# Reshaping a nanobody against a DUF86 protein

The target is a DUF86 domain-containing protein from Sphingomonadaceae.

Target sequence: MTLNRDIDRLELIIELIDHIRRRLTILTEEPFLRDQDEIDLTSFRLLHIGEAAHKLSEDIKARHPTVPWAAIYQMRNVISHDYPAIIPWRIWDTATTKLDELRALCRAELDNLGE

Starting nanobody, numbered sequentially rather than by an antibody scheme: EVQLLESGGGLVQPGGSLRLSCAASGFTISDYNMSWVRQAPGKGPEWVSGIYGKYGFTYYADSVQGRFTISRDNSKNTLYLQMNSLRAEDTAVYYCARDDLTPSQAFSFGIEDLSRGQGTLVTVSS

The two are predicted to dock like this:
Amino acid sequence: MTLNRDIDRLELIIELIDHIRRRLTILTEEPFLRDQDEIDLTSFRLLHIGEAAHKLSEDIKARHPTVPWAAIYQMRNVISHDYPAIIPWRIWDTATTKLDELRALCRAELDNLGE
Amino acid sequence: EVQLLESGGGLVQPGGSLRLSCAASGFTISDYNMSWVRQAPGKGPEWVSGIYGKYGFTYYADSVQGRFTISRDNSKNTLYLQMNSLRAEDTAVYYCARDDLTPSQAFSFGIEDLSRGQGTLVTVSS
């Protein structure tokens, strides 16, 4: 049961990251920052990435100690509970520059389990 | 040493105007994204405005759009917030903030993680 739940979470993280990437390939910084609907959509996806990442098993997290797991969960908490405190440029920056390591670890963990 | 010093706050009547200043030292203001955030008594922090990117794009929270203008003067290393048509709900301590994320601050979204000054109090009251 724990293995199946981790697989679902790893796949969800990858799916959400890829949705963010596809959306943001057709936007540049200025149009994004002027569009509250795009900010909200990307924020929603980041919230669920943070939730799924937080729920990953401790064994997975221990294998990836350079990932700031606590900060990822704090991201989820700010989006969920303190929306006015969100700095919109941080949504853009996180979505465009900060997700690569997390995606790579999710892919690596899934590949290891498929072997 | 990075320092930010906000000034220009005070007591003003509804409909009035104030100009806030943020003198920066220890870094070049044009090298960083800069924001104004505010915190009303008994409430959590609220992002107000930012000047972002290589070209200095500006944008504003919906609550202040059309009334506030962010700007910077690179020769004085100073950030400004021109506040017009002030309302009672604009009453808050206003902070200027710098985006200086380190690798350990990846995914930091809240103003608690930003370099910011001591703030300047704006009171809008009859």

All structures and binding effects here are computed predictions, not laboratory measurements.

## CDR2 and the target's E29 helix

The binder's Y52 rests against target W89. Does Y52→E make this nanobody a weaker binder?

Prediction: No, a stronger one, and it becomes the working design. E52 touches target L33 and W89, while binder K54 gains a salt bridge to target E29 and binder Y55 settles against that helix. Since E52 sits near the like charge of E29, the gain may come from shedding bulk.

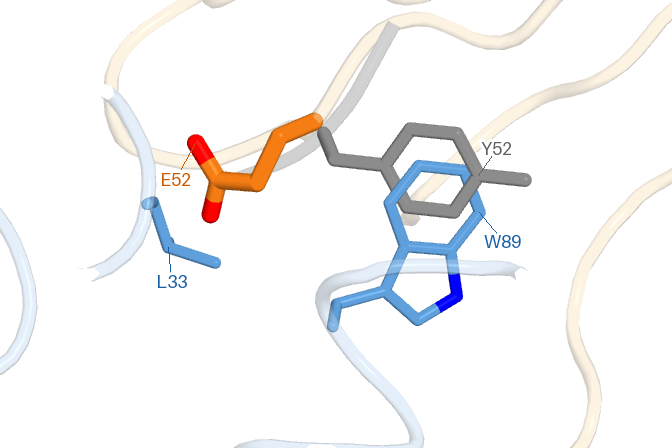
Y52→E near target L33 and W89, with the old binder overlaid on the new pose (old side chain gray, new orange, target blue). Each close-up shows one of several predicted models, with close polar atoms joined by dashes; a bond that most other predictions lack is treated as absent in the text.

Binder G50 grazes target W89, and binder Y55 lies across target E29, E30 and L33. G50→N with Y55→L: good idea or bad idea for binding?

Prediction: Bad idea; binding drops sharply. No reliable pose emerges, so contacts cannot tell us which mutation is responsible.

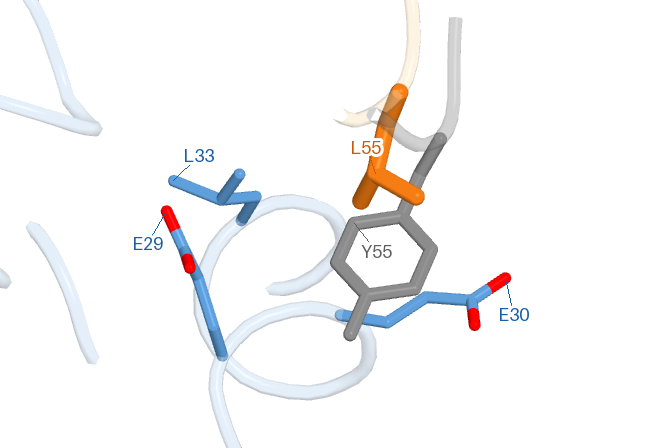
Y55→L with target E29, E30 and L33.

## CDR3 and the surface around target W89

Binder F107 covers a patch including target P68, I72, M75 and K98, while F109 meets target M75, V78, I79, I91 and T94. Hypothetically, would F107→Y with F109→L make binding worse or better?

Prediction: Neither, so the working design stays. Y107 keeps most of the patch and hydrogen-bonds to the backbone of target K98. L109 gives up target V78 and T94 but gains R90 and a backbone bond to I87. Both swaps may be tolerated, or their effects may cancel.

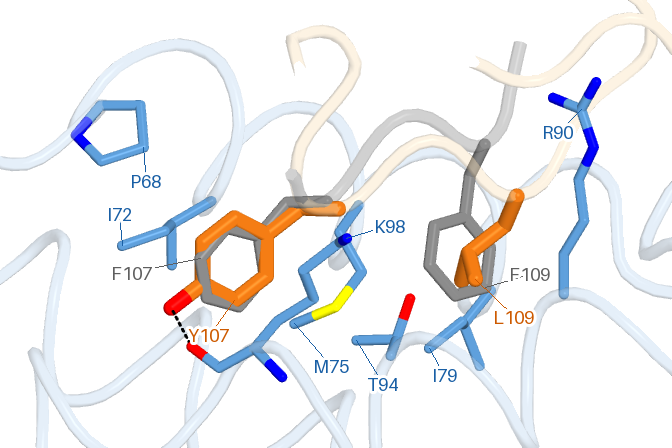
F107→Y and F109→L among target P68, I72, M75, I79, R90, T94 and K98.

Binder Y59 touches target L33, P88 and W89 and hydrogen-bonds to the L33 backbone. The backbone of binder S108 bonds to target R90. Does Y59→W with S108→T weaken binding?

Prediction: Yes, it is weaker. T108 keeps its backbone bond, but W59 loses the bond to L33, and binder K54 loses its salt bridge. The missing tyrosine hydroxyl is a plausible cause, though threonine may contribute.

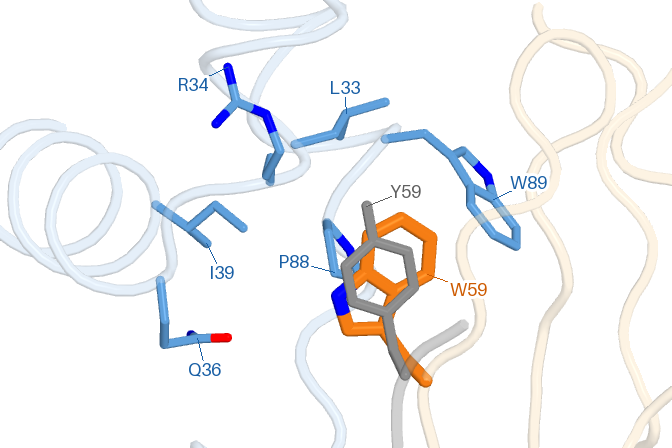
Y59→W beside target L33, R34, P88 and W89.

With Y59 still bonded to target L33 and F107 on the patch around target M75, is Y59→F plus F107→G a good idea or a bad one?

Prediction: A bad one; affinity falls. F59 keeps its packing but cannot make the hydrogen bond, and G107 only skims target A71 and Q74. Either loss could explain the drop.

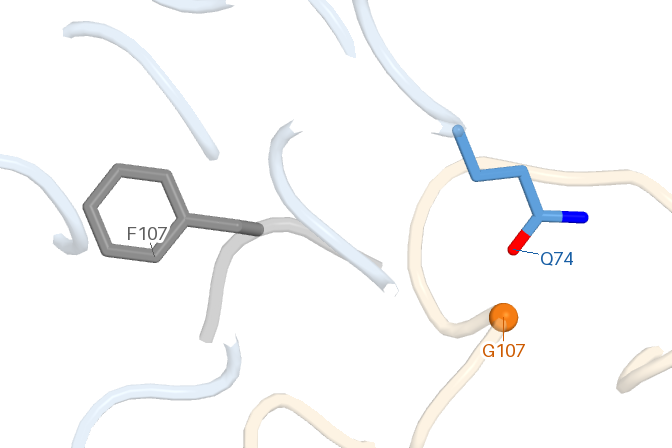
F107→G near target Q74, with the old binder overlaid on the new pose.

Binder G50 hardly reaches target W89. Would G50→S alone make the nanobody worse at binding or better?

Prediction: Much worse. Serine presses against W89, and binder W47 loses contact with target I87. There may be too little room here for even a small side chain.

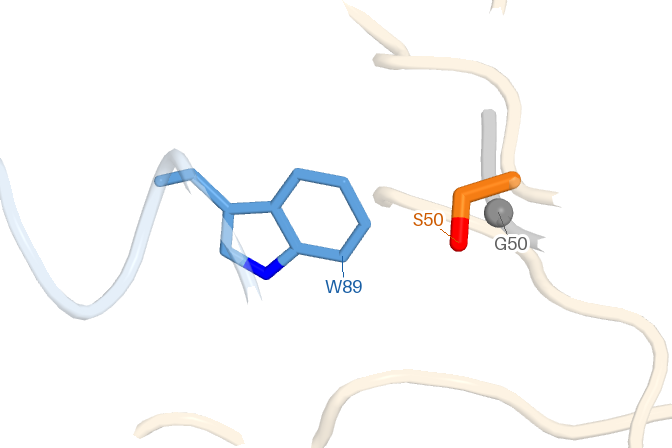
G50→S next to target W89.

Binder F57 leans on target E30, L33 and R34, and F109 sits among target M75, V78, I79, I91 and T94. Does F57→I with F109→L make a weaker binder?

Prediction: No, a stronger one, and both mutations join the working design. I57 keeps target L33 and R34. L109 nestles against target M75, I79, R90 and I91 and bonds backbone to backbone with I87. Smaller hydrophobic side chains may seat the loops better, but neither earns the credit alone.

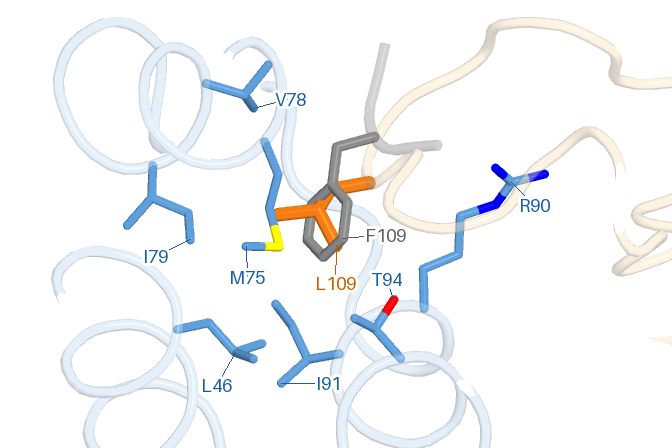
F109→L among target M75, V78, I79, R90, I91 and T94.

## Charged contacts at target R90 and E29

Binder D99 hydrogen-bonds to target W89 and forms a salt bridge with R90. So, D99→Y: good idea or bad?

Prediction: Bad idea; binding drops. Tyrosine lies against target I87, W89 and R90, but both of aspartate's polar links disappear. Extra packing apparently cannot replace them.

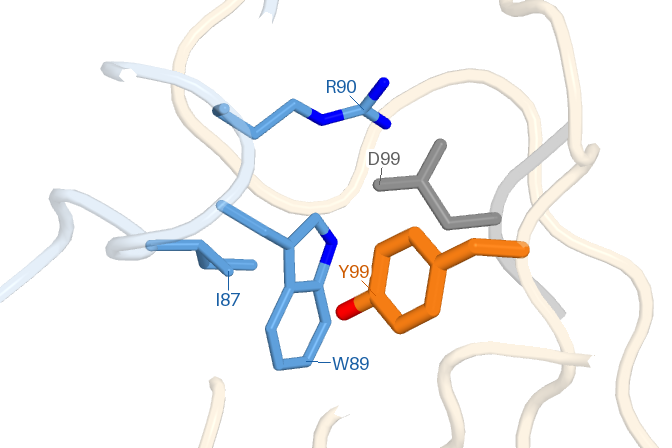
D99→Y with target I87, W89 and R90.

Binder E52 touches target L33 and W89, close to the negative charge of E29. Hypothetically, would reverting it with E52→Y be worse or better?

Prediction: Far worse. Tyrosine still touches L33 and W89, but binder Y55 loses its hold on target E29, E30 and L33. The large ring probably keeps that stretch of CDR2 from settling.

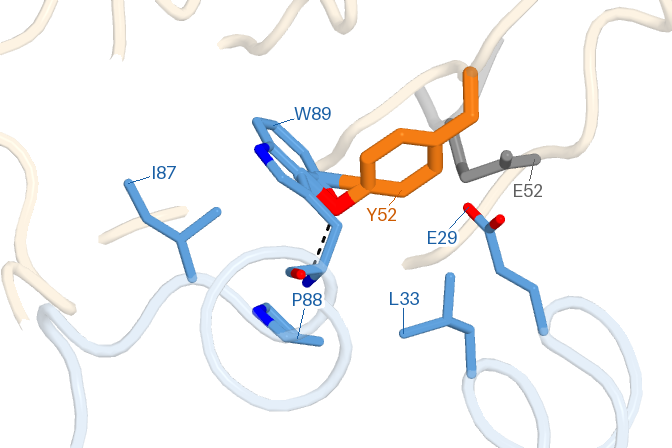
E52→Y near target E29, L33 and W89.

Binder Y55 covers target E29, E30 and L33, while D99 pairs with target R90. Does Y55→R with D99→R weaken binding?

Prediction: Yes, greatly. R55 gains a salt bridge to E29, but R99 finds no lasting partner and the binder shifts, pulling its I57 off target L33 and R34. Repulsion between R99 and target R90 is a likely contributor, though this variant does not isolate it.

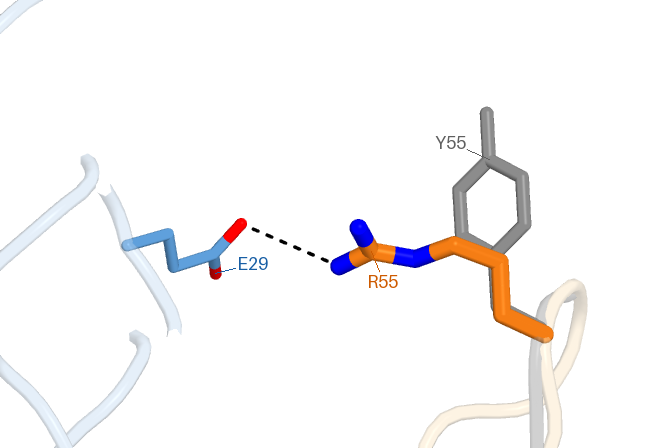
Y55→R beside target E29, with the old binder overlaid on the new pose.

## Aromatic contacts in CDR3 and CDR2

Binder F107 spans the patch around target M75, and G110 brushes target A85, I87 and R90. F107→G with G110→A: good or bad for binding?

Prediction: Bad; affinity declines. A110 adds a backbone bond to R90, but G107 leaves the patch nearly bare, and binder L109 loses its bond to I87. Both variants lacking the ring at 107 fare worse, which suggests it matters, although each carries a second mutation.

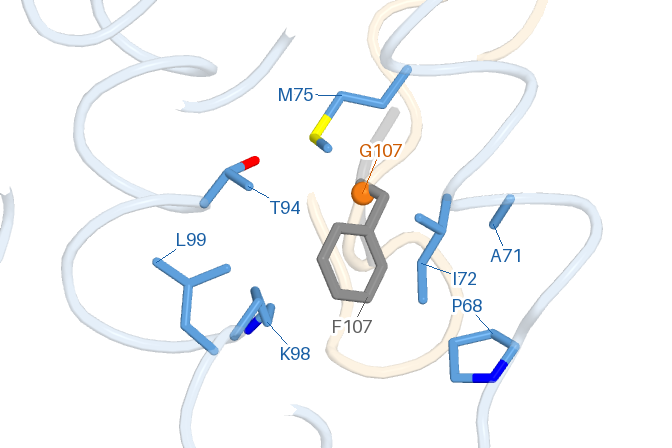
F107→G over target P68, A71, I72, M75, T94 and K98.

Binder E52 contacts target L33 and W89, and Y55 contacts target E29, E30 and L33. Would E52→H with Y55→F make binding worse or better?

Prediction: Neither better nor worse, and the pair is not kept. Both new residues preserve the packing. Removing the like charge near E29 brings no net gain here, so being smaller than tyrosine may matter more at 52 than charge.

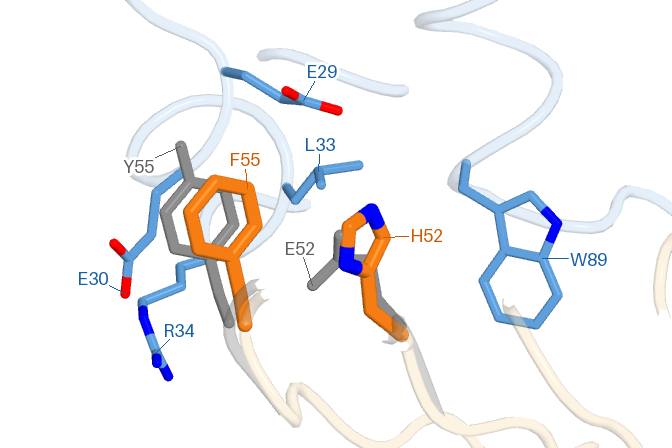
E52→H and Y55→F with target E29, E30, L33, R34 and W89.

Binder T28 has no consistent contact with the target, while Y55 rests on the target's E29 helix. Does T28→S with Y55→F make a weaker binder?

Prediction: No, binding is about the same, and the working design stands. S28 stays out of contact, and F55 covers target E29, E30 and L33. The hydroxyl at 55 looks dispensable.

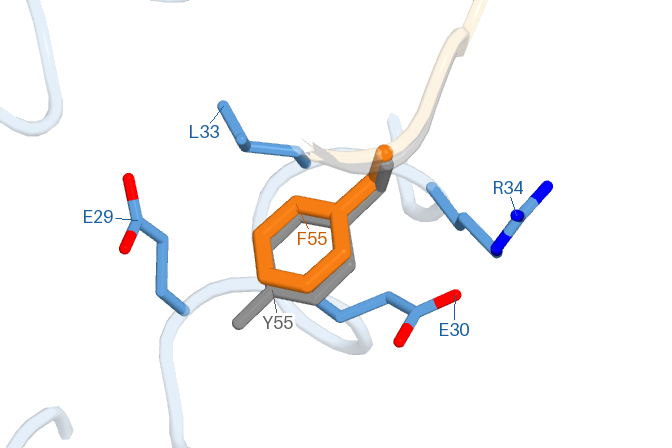
Y55→F against target E29, E30, L33 and R34.

## Around target I87, W89 and R90

Binder S108 bonds to target R90 through both backbone and side chain. Binder L109 touches target M75, I79, R90 and I91 and bonds to the I87 backbone. S108→T with L109→F: good idea or bad?

Prediction: Bad idea; binding weakens. F109 reaches target V78 and T94, but its backbone bond switches from I87 to R90, and T108 keeps only its backbone bond. The added bulk of either residue may disturb the loop's hydrogen bonding.

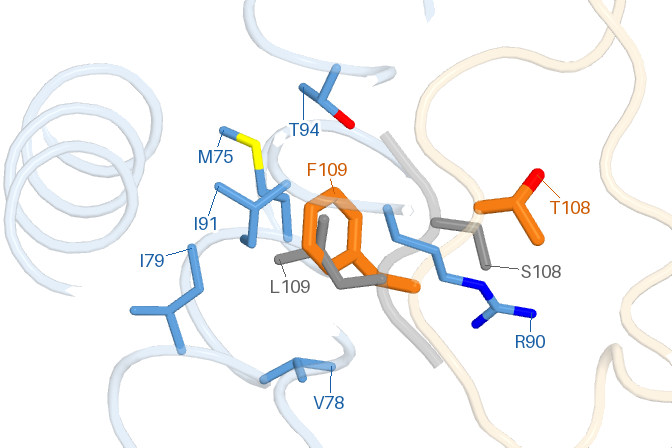
S108→T and L109→F among target M75, V78, I79, R90, I91 and T94.

Binder I111 makes only glancing contact with target I87, and binder D113 has no stable target partner. Hypothetically, would I111→G with D113→G be worse or better?

Prediction: Better, and both enter the working design. The glycines scarcely touch the target, but binder E112 gains a backbone bond to target R90 and binder L114 settles on I87. Glycine's flexibility may let these neighbours move into place, though the two mutations' shares are unknown.

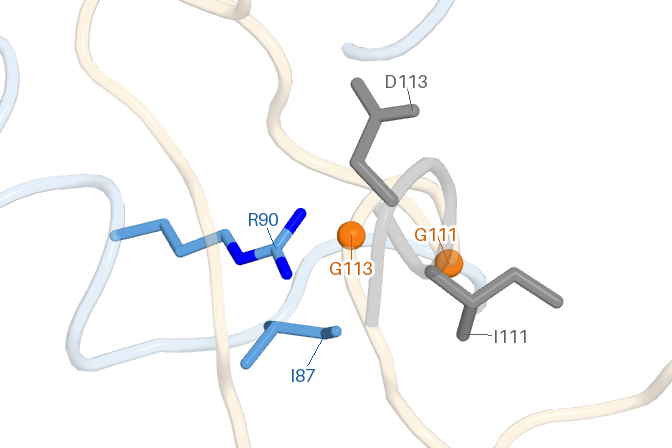
I111→G and D113→G near target I87 and R90.

Binder G50 still only grazes target W89. Does G50→M weaken binding?

Prediction: Yes, by a wide margin, so glycine stays. Methionine contacts W89, but binder E52 loses that residue, binder K54 loses its salt bridge and binder Y55 leaves target L33. As with serine, a side chain here seems to crowd its neighbours.

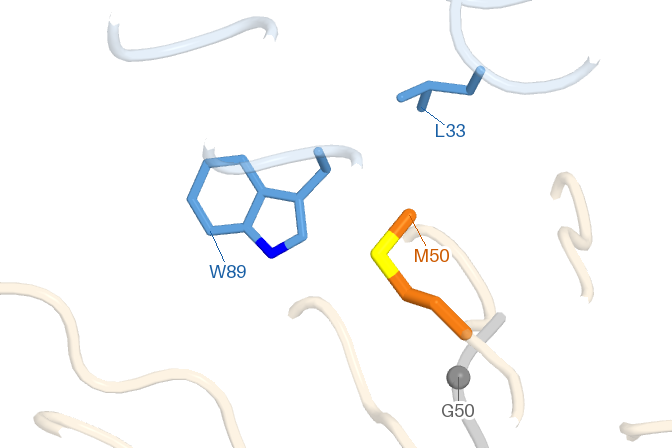
G50→M beside target L33 and W89.

## The whole interface

The best design carries Y52→E, F57→I, F109→L, I111→G and D113→G. It is predicted to bind far better than the start, with a confidently modelled interface.

Final sequence: EVQLLESGGGLVQPGGSLRLSCAASGFTISDYNMSWVRQAPGKGPEWVSGIEGKYGITYYADSVQGRFTISRDNSKNTLYLQMNSLRAEDTAVYYCARDDLTPSQAFSLGGEGLSRGQGTLVTVSS

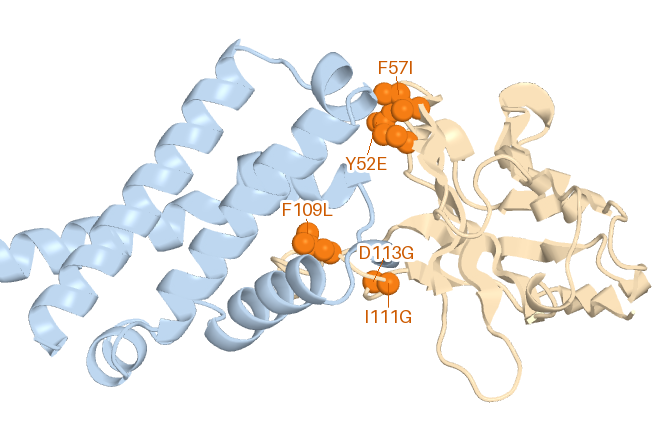
The final complex, with the target pale blue, the binder pale orange and side chains that differ from the start as orange spheres.

The predictions favor a binder that surrounds target W89 and R90. In CDR3, that means aspartate at 99 for the salt bridge and hydrogen bond, probably serine at 108, and a flexible stretch at 111 to 113 that offers its backbone to R90. The hydrophobic surface around target M75 appears to suit an aromatic ring at binder 107 and leucine at 109, though that evidence comes from paired mutations.

In CDR2, they favor glycine at 50 and something smaller than tyrosine at 52. More tentatively, they favor an aromatic ring at 55, a compact hydrophobic residue at 57 and tyrosine at 59. The changes to avoid are a side chain at 50, tyrosine at 52, losing the acid at 99 and, probably, stripping the ring from 107.